# Reading an antibody interface on a bacterial lipoprotein, one substitution at a time

The target is a lipoprotein with a Yx(FWY)xxD motif from Pseudomonadota, possibly shown here as a single domain.

Target sequence: MQLLRVSTALTALLLSTTVLAADAPPASSPLKSAHGVLVNSSGMTVYTYDKDAAGSGKSSCVETCARNWPPVTAGSAALAEPWSVVTREDGSKQLAHKGKPLYTFIKDKKEGDKTGDGVGGAWHVVTDPAR

The binder is an antibody Fv, a heavy variable domain (HC) paired with a light one (LC). Residues are numbered straight along each chain, not by an antibody scheme.

Starting binder, HC and LC: VH: EVKLEESGGGLVQPGGSMKLSCAASGFTLKHISMDWVRQSPEKGLEWVAEINSEKYNYATNYAESVKGRFTISRDDSRSVVYLQMNNLKPEDTGIYYCTGFGFDYWGQGTTLTVSS VL: DIVLTQSPASLAVSLGQRATISCRASESLDYLGIDELNWFQQKAGQPPKFLIYAASYLLSGVPARFSGSGSGTDFSLIIHPVEEDDTAVYFCQQSRKYPYTFGGGTKLEIK

Here is the predicted structure of the unmutated complex.
């Protein structure tokens, strides 16, 4: 009959787990999902570039490339995984997701446009932004 | 609907000045880089100048043939892009187009004639 | 400056046939694995209209009978089948380096 008396310790433990790190202020997400992809604050689709190795700290699209694929500017807010900041060659701060710098595409005209996906086999939307 | 409308062209003597305007509507200009492109029978299409958006500190680039004589500028609050053209030469004669979104949208153009 | 040379200067093609317009660049237009070559259409009395970017990618609303091919220094615009509405001058343009430059144009007529 000793097995029937385990309830009190388990109940206390479960109540403690409801106060886990979820009560800490959640890290802000600088971007959101829309239309199945990651978008910037204006609702425009963002992209990664395969020449930017994840976590390398490099943003390879510069000069005329960056005219076509404008970098997503990092704000001043504190960031947590999977978000980070890359310093570009010109000193500007670019937002990165899972260690990959993010860009928009100049040919996208409105929210929901994804016309940059697959360009050159190297440009990709971000389809799993929350994970 | 994105709409670009150029104005300010006309006849001017060599050595003169002219200022072109491009009225932009149907989008928020301050987020978009803008260009001037000109066209003449002799030289065809020529890129003239670029001005970047506010985010990129309005950085400019010019064709060598106009550098030092032409100034591209913008007033985002009025949704207008300008091209100030000084020390004009006969070679500057042509139709001047305002264009945006990486050359996706073009105005109808305004004609500049530099002739004595 | 990057010089773009188009050929032919003019072209007459029967309705429903294939038109091929060539553009050759004085140096490679490859930038990090992407060819920075664009195609424009200009009808009489109108501004240029963007058709193709990055050598082969059609802008939204451009008919599928338009296609682009090539890489490096040699590029083609292909129109198949050619329709009456395709009467225009066609320009290639490079965005690889400042200053941006255009080809001299190819006039397409339907015979």
């Amino acid at each position: 009959m000793q097995l029937l008396r385990v309830s009190t310790a388990l109940t206390a433990l479960l109540l403690s787990t409801t106060v886990l790190a979820a009560d800490a202020p959640p890290a802000s997400s600088p971007l959101k999902s829309a239309h199945g992809v990651l978008v910037n604050s204006s609702g425009m689709t963002v992209y990664t570039y395969d020449k930017d190795a994840a976590g390398s700290g490099k943003s390879s699209c510069v000069e005329t490339c960056a005219r076509n694929w404008p970098p997503v500017t990092a704000g001043s807010a504190a960031l947590a995984e999977p978000w980070s900041v890359v310093t570009r060659e010109d000193g500007s701060k670019q937002l990165a997701h899972k260690g990959k710098p993010l860009y928009t595409f100049i040919k996208d005209k409105k929210e929901g446009d994804k016309t940059g996906d697959g360009v050159g086999g190297a440009w990709h939307v971000v389809t799993d932004p929350a994970r | 609907e994105v709409k670009l409308e150029e104005s300010g062209g006309g006849l001017v003597q060599p050595g003169g000045s002219m200022k072109l305007s491009c009225a932009a509507s149907g989008f928020t200009l301050k987020h978009i880089s803008m260009d001037w492109v000109r066209q003449s029978p002799e030289k065809g299409l020529e890129w003239v100048a670029e001005i970047n958006s506010e985010k990129y500190n309005y950085a400019t680039n010019y064709a060598e043939s106009v550098k030092g004589r032409f100034t591209i500028s913008r007033d985002d609050s009025r949704s207008v892009v300008y091209l100030q053209m000084n020390n004009l030469k006969p070679e500057d004669t042509g139709i001047y187009y305002c264009t945006g979104f990486g050359f996706d949208y073009w105005g109808q153009g305004t004609t500049l004639t530099v002739s004595s | 400056d990057i010089v773009l040379t188009q050929s032919p200067a003019s072209l007459a093609v029967s309705l429903g046939q294939r038109a091929t317009i060539s553009c050759r660049a004085s140096e490679s237009l490859d930038y990090l694995g992407i060819d920075e070559l664009n195609w424009f259409q200009q009808k009489a009395g109108q501004p240029p209209k963007f058709l193709i970017y990055a050598a082969s990618y059609l802008l939204s609303g451009v008919p599928a009978r338009f296609s682009g091919s090539g890489s490096g220094t040699d590029f083609s615009l292909i129109i198949h089948p050619v329709e009456e509405d395709d009467t225009a001058v066609y320009f290639c343009q490079q965005s690889r380096k400042y200053p941006y430059t255009f080809g001299g144009g190819t006039k397409l007529e339907i015979k």

Every structure below is a computer prediction, and each verdict on binding is derived from how the predicted interface scores, not from a laboratory measurement.

The modelled site centers on a short target helix, Thr64 to Asn68, flanked by loops. Three positive target residues stand out. Arg67 faces HC Asp35 and Glu50, which both form salt bridges with it, while Lys107 and Lys109 pair with HC Asp104. LC covers the other side: its third CDR loop lies along Thr64, and Tyr53 and Tyr57 reach the loops around Thr115 to Gly120. Each candidate below is compared with the reference, meaning the best design so far.

1. The first candidate carries Gly102Asp in HC CDR-H3. It is likely a much poorer binder than the reference, by prediction, so the starting design stays. Gly102 offers a backbone hydrogen bond to the target's Lys107. With Asp102 the model finds no reliable placement for the residue. An acid near a lysine sounds favorable, so charge does not explain the loss; perhaps a position held by glycine has little room for a side chain.

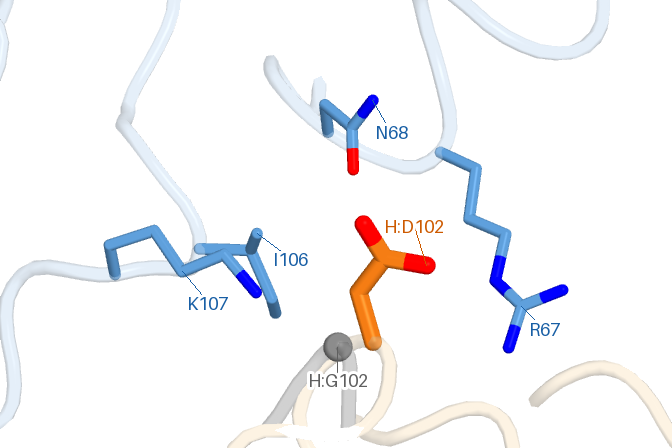
Close-up of HC Gly102Asp near target Arg67, Asn68, Ile106 and Lys107, with the old side chain in gray, the new one in orange and the target's residues in blue. The close-ups each come from a single predicted structure, whose polar contacts are dashed; only those that persist from model to model count as bonds in the text.

2. Next comes Phe101Gly, one position earlier in CDR-H3. The predicted interaction between the target and this variant suffers, and the reference is kept. Phe101 lays its ring against the target's Lys109. Glycine has no side chain to do so, and its own position is modelled without confidence. The likely reason is simply the lost contact surface.

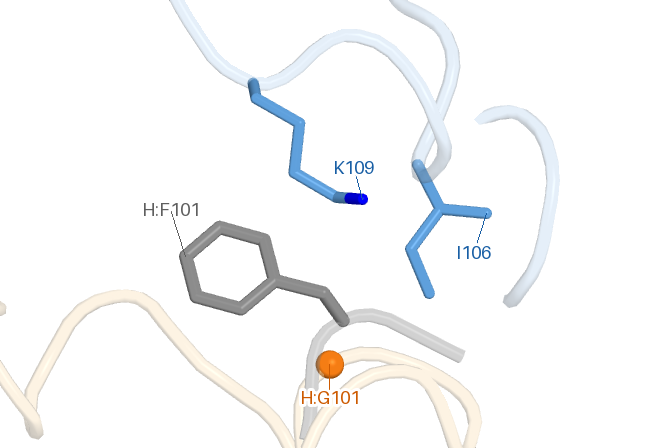
Close-up of HC Phe101Gly near target Ile106 and Lys109.

3. Lys55Gln changes CDR-H2 of HC. It is expected to improve binding, and becomes the reference. Lys55 only grazes the target's Pro71 and Thr73. Gln55 is modelled with side-chain hydrogen bonds to the backbone of Pro71 and to Thr73. A neutral, polar amide probably suits this stretch better than a charged amine that found no partner.

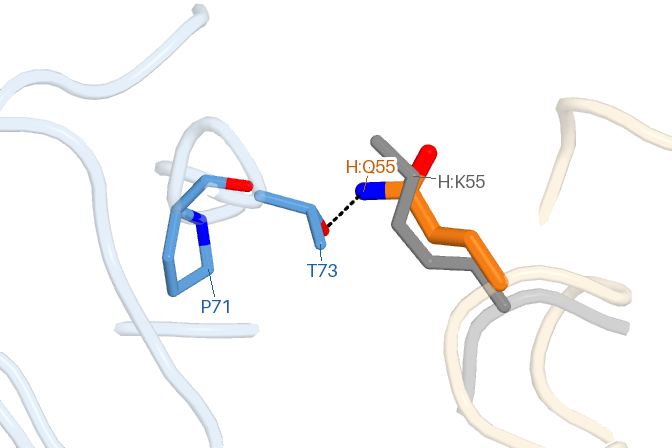
Close-up of HC Lys55Gln near target Pro71 and Thr73.

4. Asp35Glu in CDR-H1 of HC keeps the negative charge and lengthens the side chain by one carbon. The candidate is likely a far poorer binder than the reference, the model suggests, and is dropped. Asp35 makes a salt bridge with the target's Arg67; Glu35 has no dependable position. Since the charge is unchanged, the extra length is the probable problem.

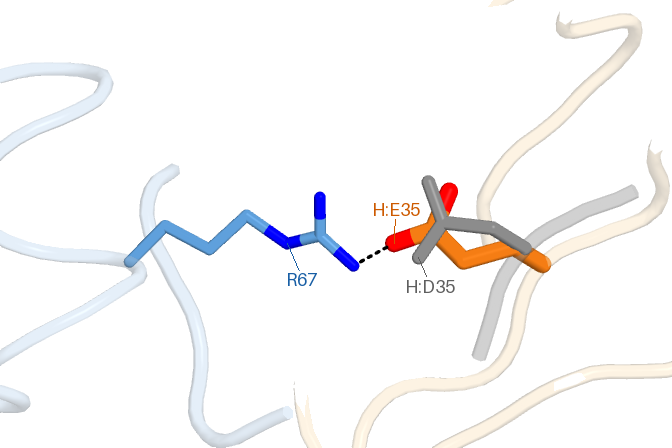
Close-up of HC Asp35Glu near target Arg67.

5. Tyr100Glu moves to CDR-L3 of LC. The predicted interaction with the target is about unaffected, so the reference does not change. Tyr100 rests against the target's Thr64, whereas Glu100 gives that up for a salt bridge with Arg67. Gaining a charge pair and losing an aromatic contact may roughly cancel out.

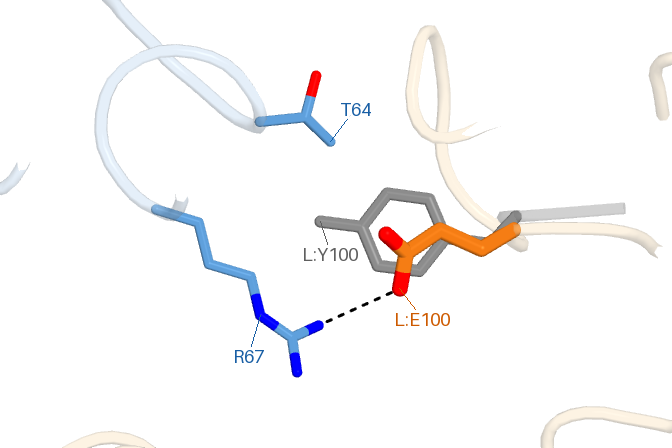
Close-up of LC Tyr100Glu near target Thr64 and Arg67.

6. Ser95Asp sits in the same LC loop. It is expected to improve binding, and is carried forward as part of the new reference. Ser95 makes a backbone hydrogen bond to the target's Thr64. Asp95 keeps that bond and adds another, to Asn68. The gain plausibly comes from a polar side chain finding a partner without disturbing what was already there.

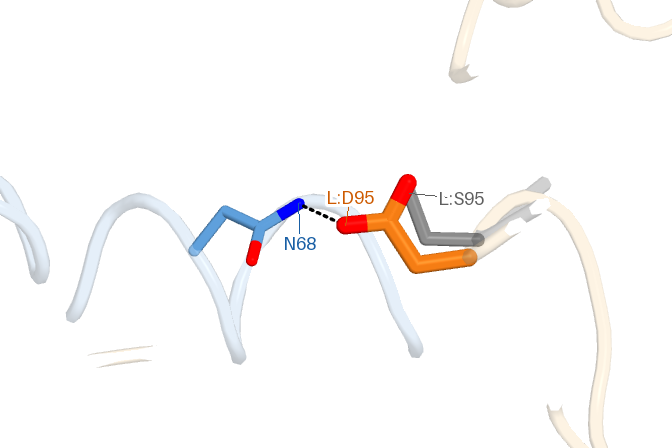
Close-up of LC Ser95Asp near target Asn68.

7. This candidate joins HC Asp35Leu + LC Tyr31Trp. It is likely a far poorer binder than the reference, again by prediction, and is set aside. Asp35 holds the salt bridge with the target's Arg67, which leucine cannot form. Tyr31 hydrogen-bonds to the backbone of Ser60 and Val62 and lies against Cys65. Neither new residue is placed with confidence. Losing the charge pair probably matters, but the two changes were not separated.

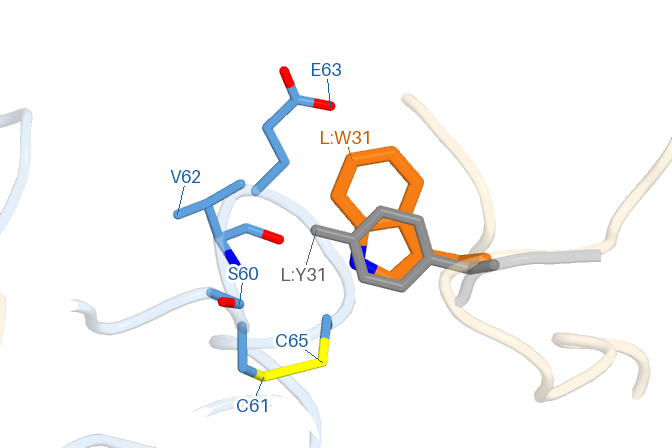
Close-up of LC Tyr31Trp near target Ser60, Cys61, Val62, Glu63 and Cys65.

8. Two LC changes come together in CDR-L3: Asp95Gly + Tyr98Gln. The predicted interaction with the target suffers badly, and the reference remains. Asp95 had bonded to Thr64 and Asn68, and Tyr98 had lain against Thr64. Gly95 now hardly meets Thr64, and Gln98 holds no lasting contact. Further off, HC Tyr56 leaves Pro70 and Pro71 for a bond to the backbone of Ala66, HC Asp104 loses packing on Lys107, and LC Leu32 gains contact with Cys65. Losing both polar and aromatic contacts is a likely cause, though the shares are unknown.

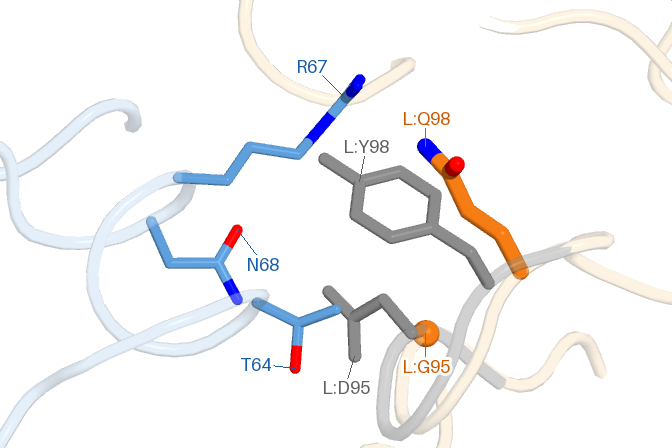
Close-up of LC Asp95Gly + Tyr98Gln near target Thr64, Arg67 and Asn68.

9. Tyr57Met is in CDR-L2 of LC. It is expected to leave binding about as it is, and is not adopted. Tyr57 bonds to the backbone of the target's Gly118 and Gly120 and packs against Val119. Met57 keeps only the Val119 contact. A flexible, greasy side chain may make up there for the lost hydrogen bonds.

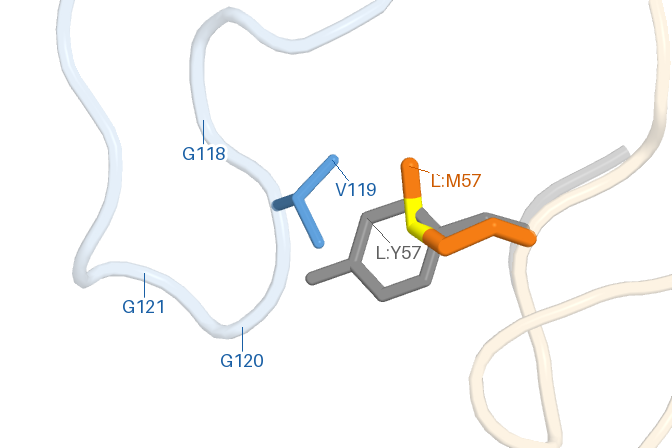
Close-up of LC Tyr57Met near target Gly118, Val119, Gly120 and Gly121.

10. Gln55Met returns to CDR-H2 of HC. The candidate is likely on par with the reference, by the same computed yardstick, and Gln55 stays. In the current model Gln55 bonds to the backbone of Pro71; Met55 instead nestles against Thr73. One polar contact is exchanged for one nonpolar contact, which may be why little changes.

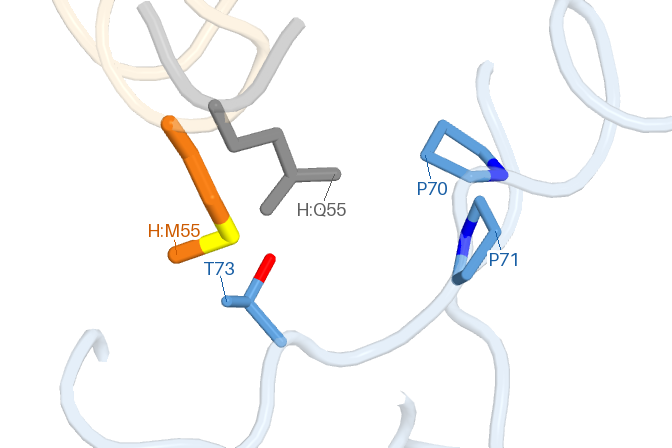
Close-up of HC Gln55Met near target Pro70, Pro71 and Thr73.

11. Tyr100Lys revisits CDR-L3 of LC. The predicted interaction with the target suffers severely, leaving the reference in place. Tyr100 lies against Thr64, while Lys100 has no trustworthy position. The target's Arg67 is close by, so a second positive charge is probably unwelcome. The earlier glutamate, of opposite charge, was predicted to be tolerated here.

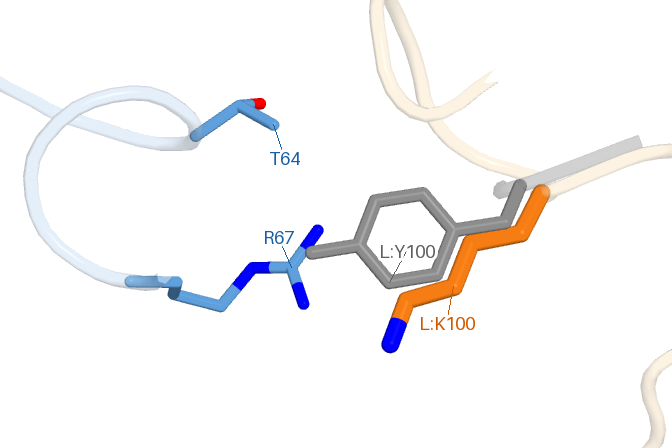
Close-up of LC Tyr100Lys near target Thr64 and Arg67.

12. Phe101Pro is another change to CDR-H3 of HC. It is expected to weaken binding greatly, and is rejected. The phenylalanine's contact with the target's Lys109 is gone, and Pro101 is not placed with confidence. Proline is smaller, not aromatic, and stiffens the backbone; any of these could contribute, and the contacts do not say which.

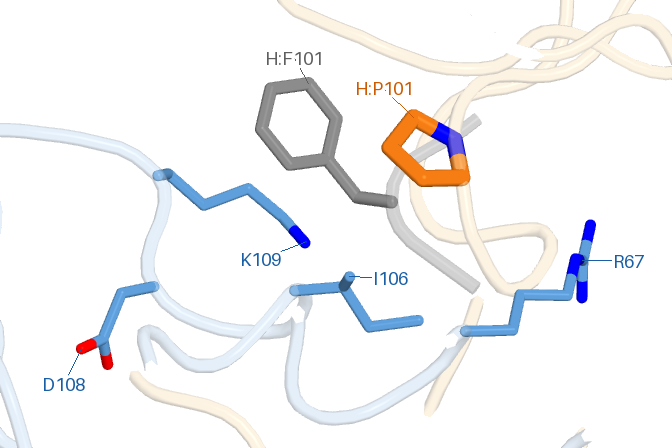
Close-up of HC Phe101Pro near target Arg67, Ile106, Asp108 and Lys109.

13. HC Tyr56Phe + LC Tyr100Phe removes one hydroxyl from each chain. The pair is likely a better binder than the reference, the prediction says, and both changes are carried forward. Phe56 still packs on the target's Pro70, though no longer on Pro71. Phe100 keeps Thr64 and adds Arg67, and LC Glu36 gains a hydrogen bond to Thr64. Less polar rings may suit these surfaces, but the two effects cannot be told apart.

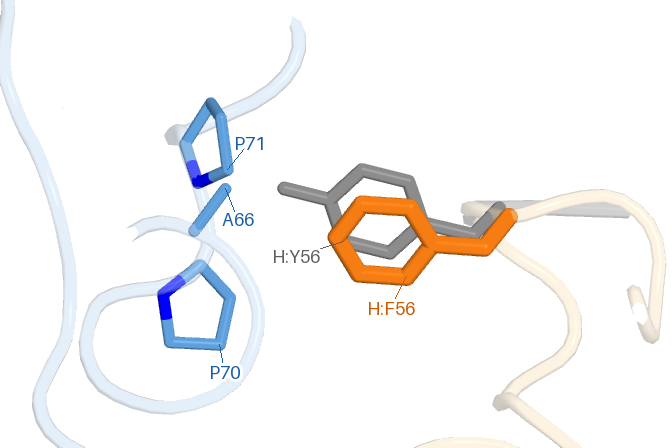
Close-up of HC Tyr56Phe near target Ala66, Pro70 and Pro71.

14. Phe100Arg tests the new LC phenylalanine. The predicted interaction with the target suffers heavily, and Phe100 is retained. Its packing on Thr64 and Arg67 gives way to an arginine sitting close to Arg67. LC Tyr98 picks up a hydrogen bond to Arg67, while the Glu36 bond to Thr64 disappears. Repulsion between like charges is the likely reason, in keeping with the lysine result.

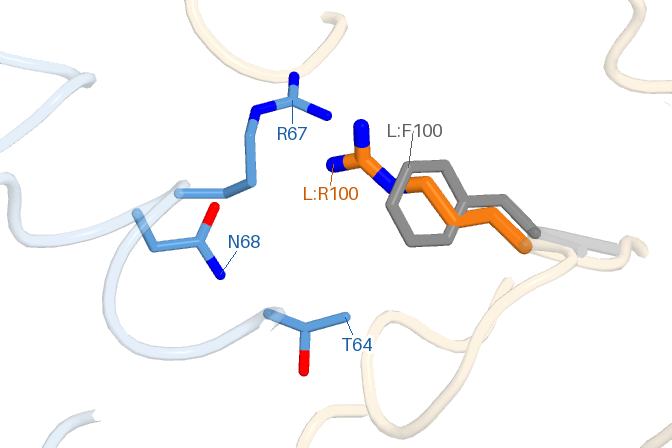
Close-up of LC Phe100Arg near target Thr64, Arg67 and Asn68.

15. Ser33Val lies in CDR-H1 of HC. It is expected to improve binding, and becomes the reference. Ser33 hydrogen-bonds to the target's Arg67; Val33 packs on that residue instead. HC Glu50 also gains packing on Arg67, and HC Phe56 on Ala66. With acids already pairing with the arginine's charge, a nonpolar neighbor may be more useful than one more polar one.

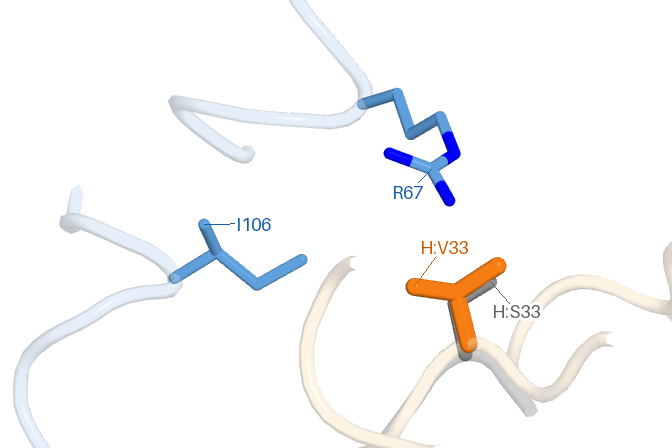
Close-up of HC Ser33Val near target Arg67 and Ile106.

16. The last candidate combines HC Phe101Gly + LC Ile34Val. It is likely on par with the reference, as modelled, so neither change is adopted. Gly101 loses the Lys109 contact and scarcely meets Ile106 and Lys107. Val34 shifts from Gly120 and Trp123 to Val119, where LC Tyr53 loses packing. The contacts do not explain why so little changes, given that Phe101Gly alone was predicted to do harm in an earlier reference.

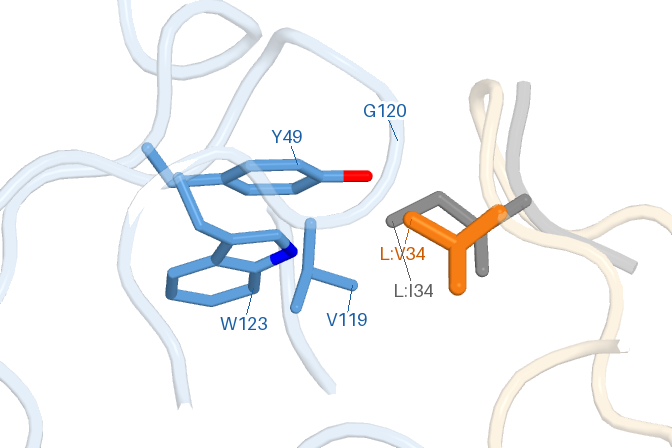
Close-up of LC Ile34Val near target Tyr49, Val119, Gly120 and Trp123.

The overall best is therefore the design from the fifteenth trial, with Ser33Val, Lys55Gln and Tyr56Phe in HC and Ser95Asp and Tyr100Phe in LC. It is predicted to be far better than the starting binder.

Final binder, HC and LC: VH: EVKLEESGGGLVQPGGSMKLSCAASGFTLKHIVMDWVRQSPEKGLEWVAEINSEQFNYATNYAESVKGRFTISRDDSRSVVYLQMNNLKPEDTGIYYCTGFGFDYWGQGTTLTVSS VL: DIVLTQSPASLAVSLGQRATISCRASESLDYLGIDELNWFQQKAGQPPKFLIYAASYLLSGVPARFSGSGSGTDFSLIIHPVEEDDTAVYFCQQDRKYPFTFGGGTKLEIK

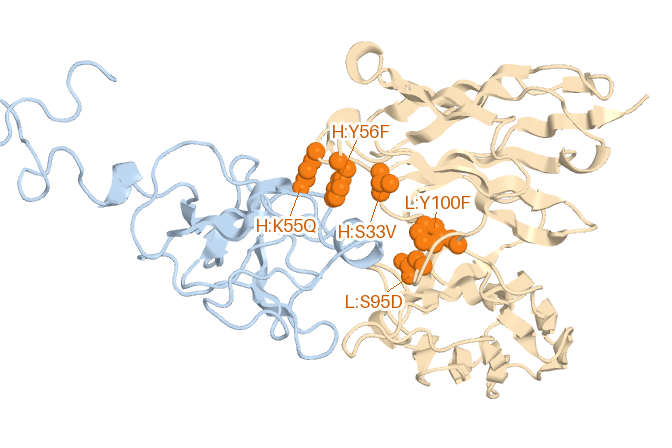
The whole final complex, with the target in pale blue, the binder in pale orange and the side chains that differ from the start as orange spheres.

What does this target want from a binder? Above all, the predictions favor a good answer to Arg67. At HC 35 that means aspartate: the longer glutamate fared far worse, as did leucine, though leucine was tried only alongside another change. HC Glu50 shares the charge pairing but was never varied. Beside them, HC 33 favors a small nonpolar side chain, valine over serine.

LC 100 also borders Arg67. Phenylalanine is in the best design, tyrosine and glutamate looked alike, and lysine and arginine were both strongly disfavored. Positive charge is the thing to avoid there.

Along the helix, LC 95 favors aspartate, which reaches Asn68 while its backbone holds Thr64. Stripping it to glycine while also replacing Tyr98 was costly, so both deserve care. Near Pro70 to Thr73, HC 55 favors glutamine over lysine, with methionine about equal, and HC 56 accepts phenylalanine, whose own contribution is unproven.

At Lys107 and Lys109, the untested HC Asp104 supplies the matching charge. HC 102 favors glycine over aspartate. An aromatic residue at HC 101 is the safer choice, since proline looked much worse, but glycine's cost seemed to depend on the rest of the design. LC 57 appears tolerant, with methionine matching tyrosine as long as contact with Val119 remains.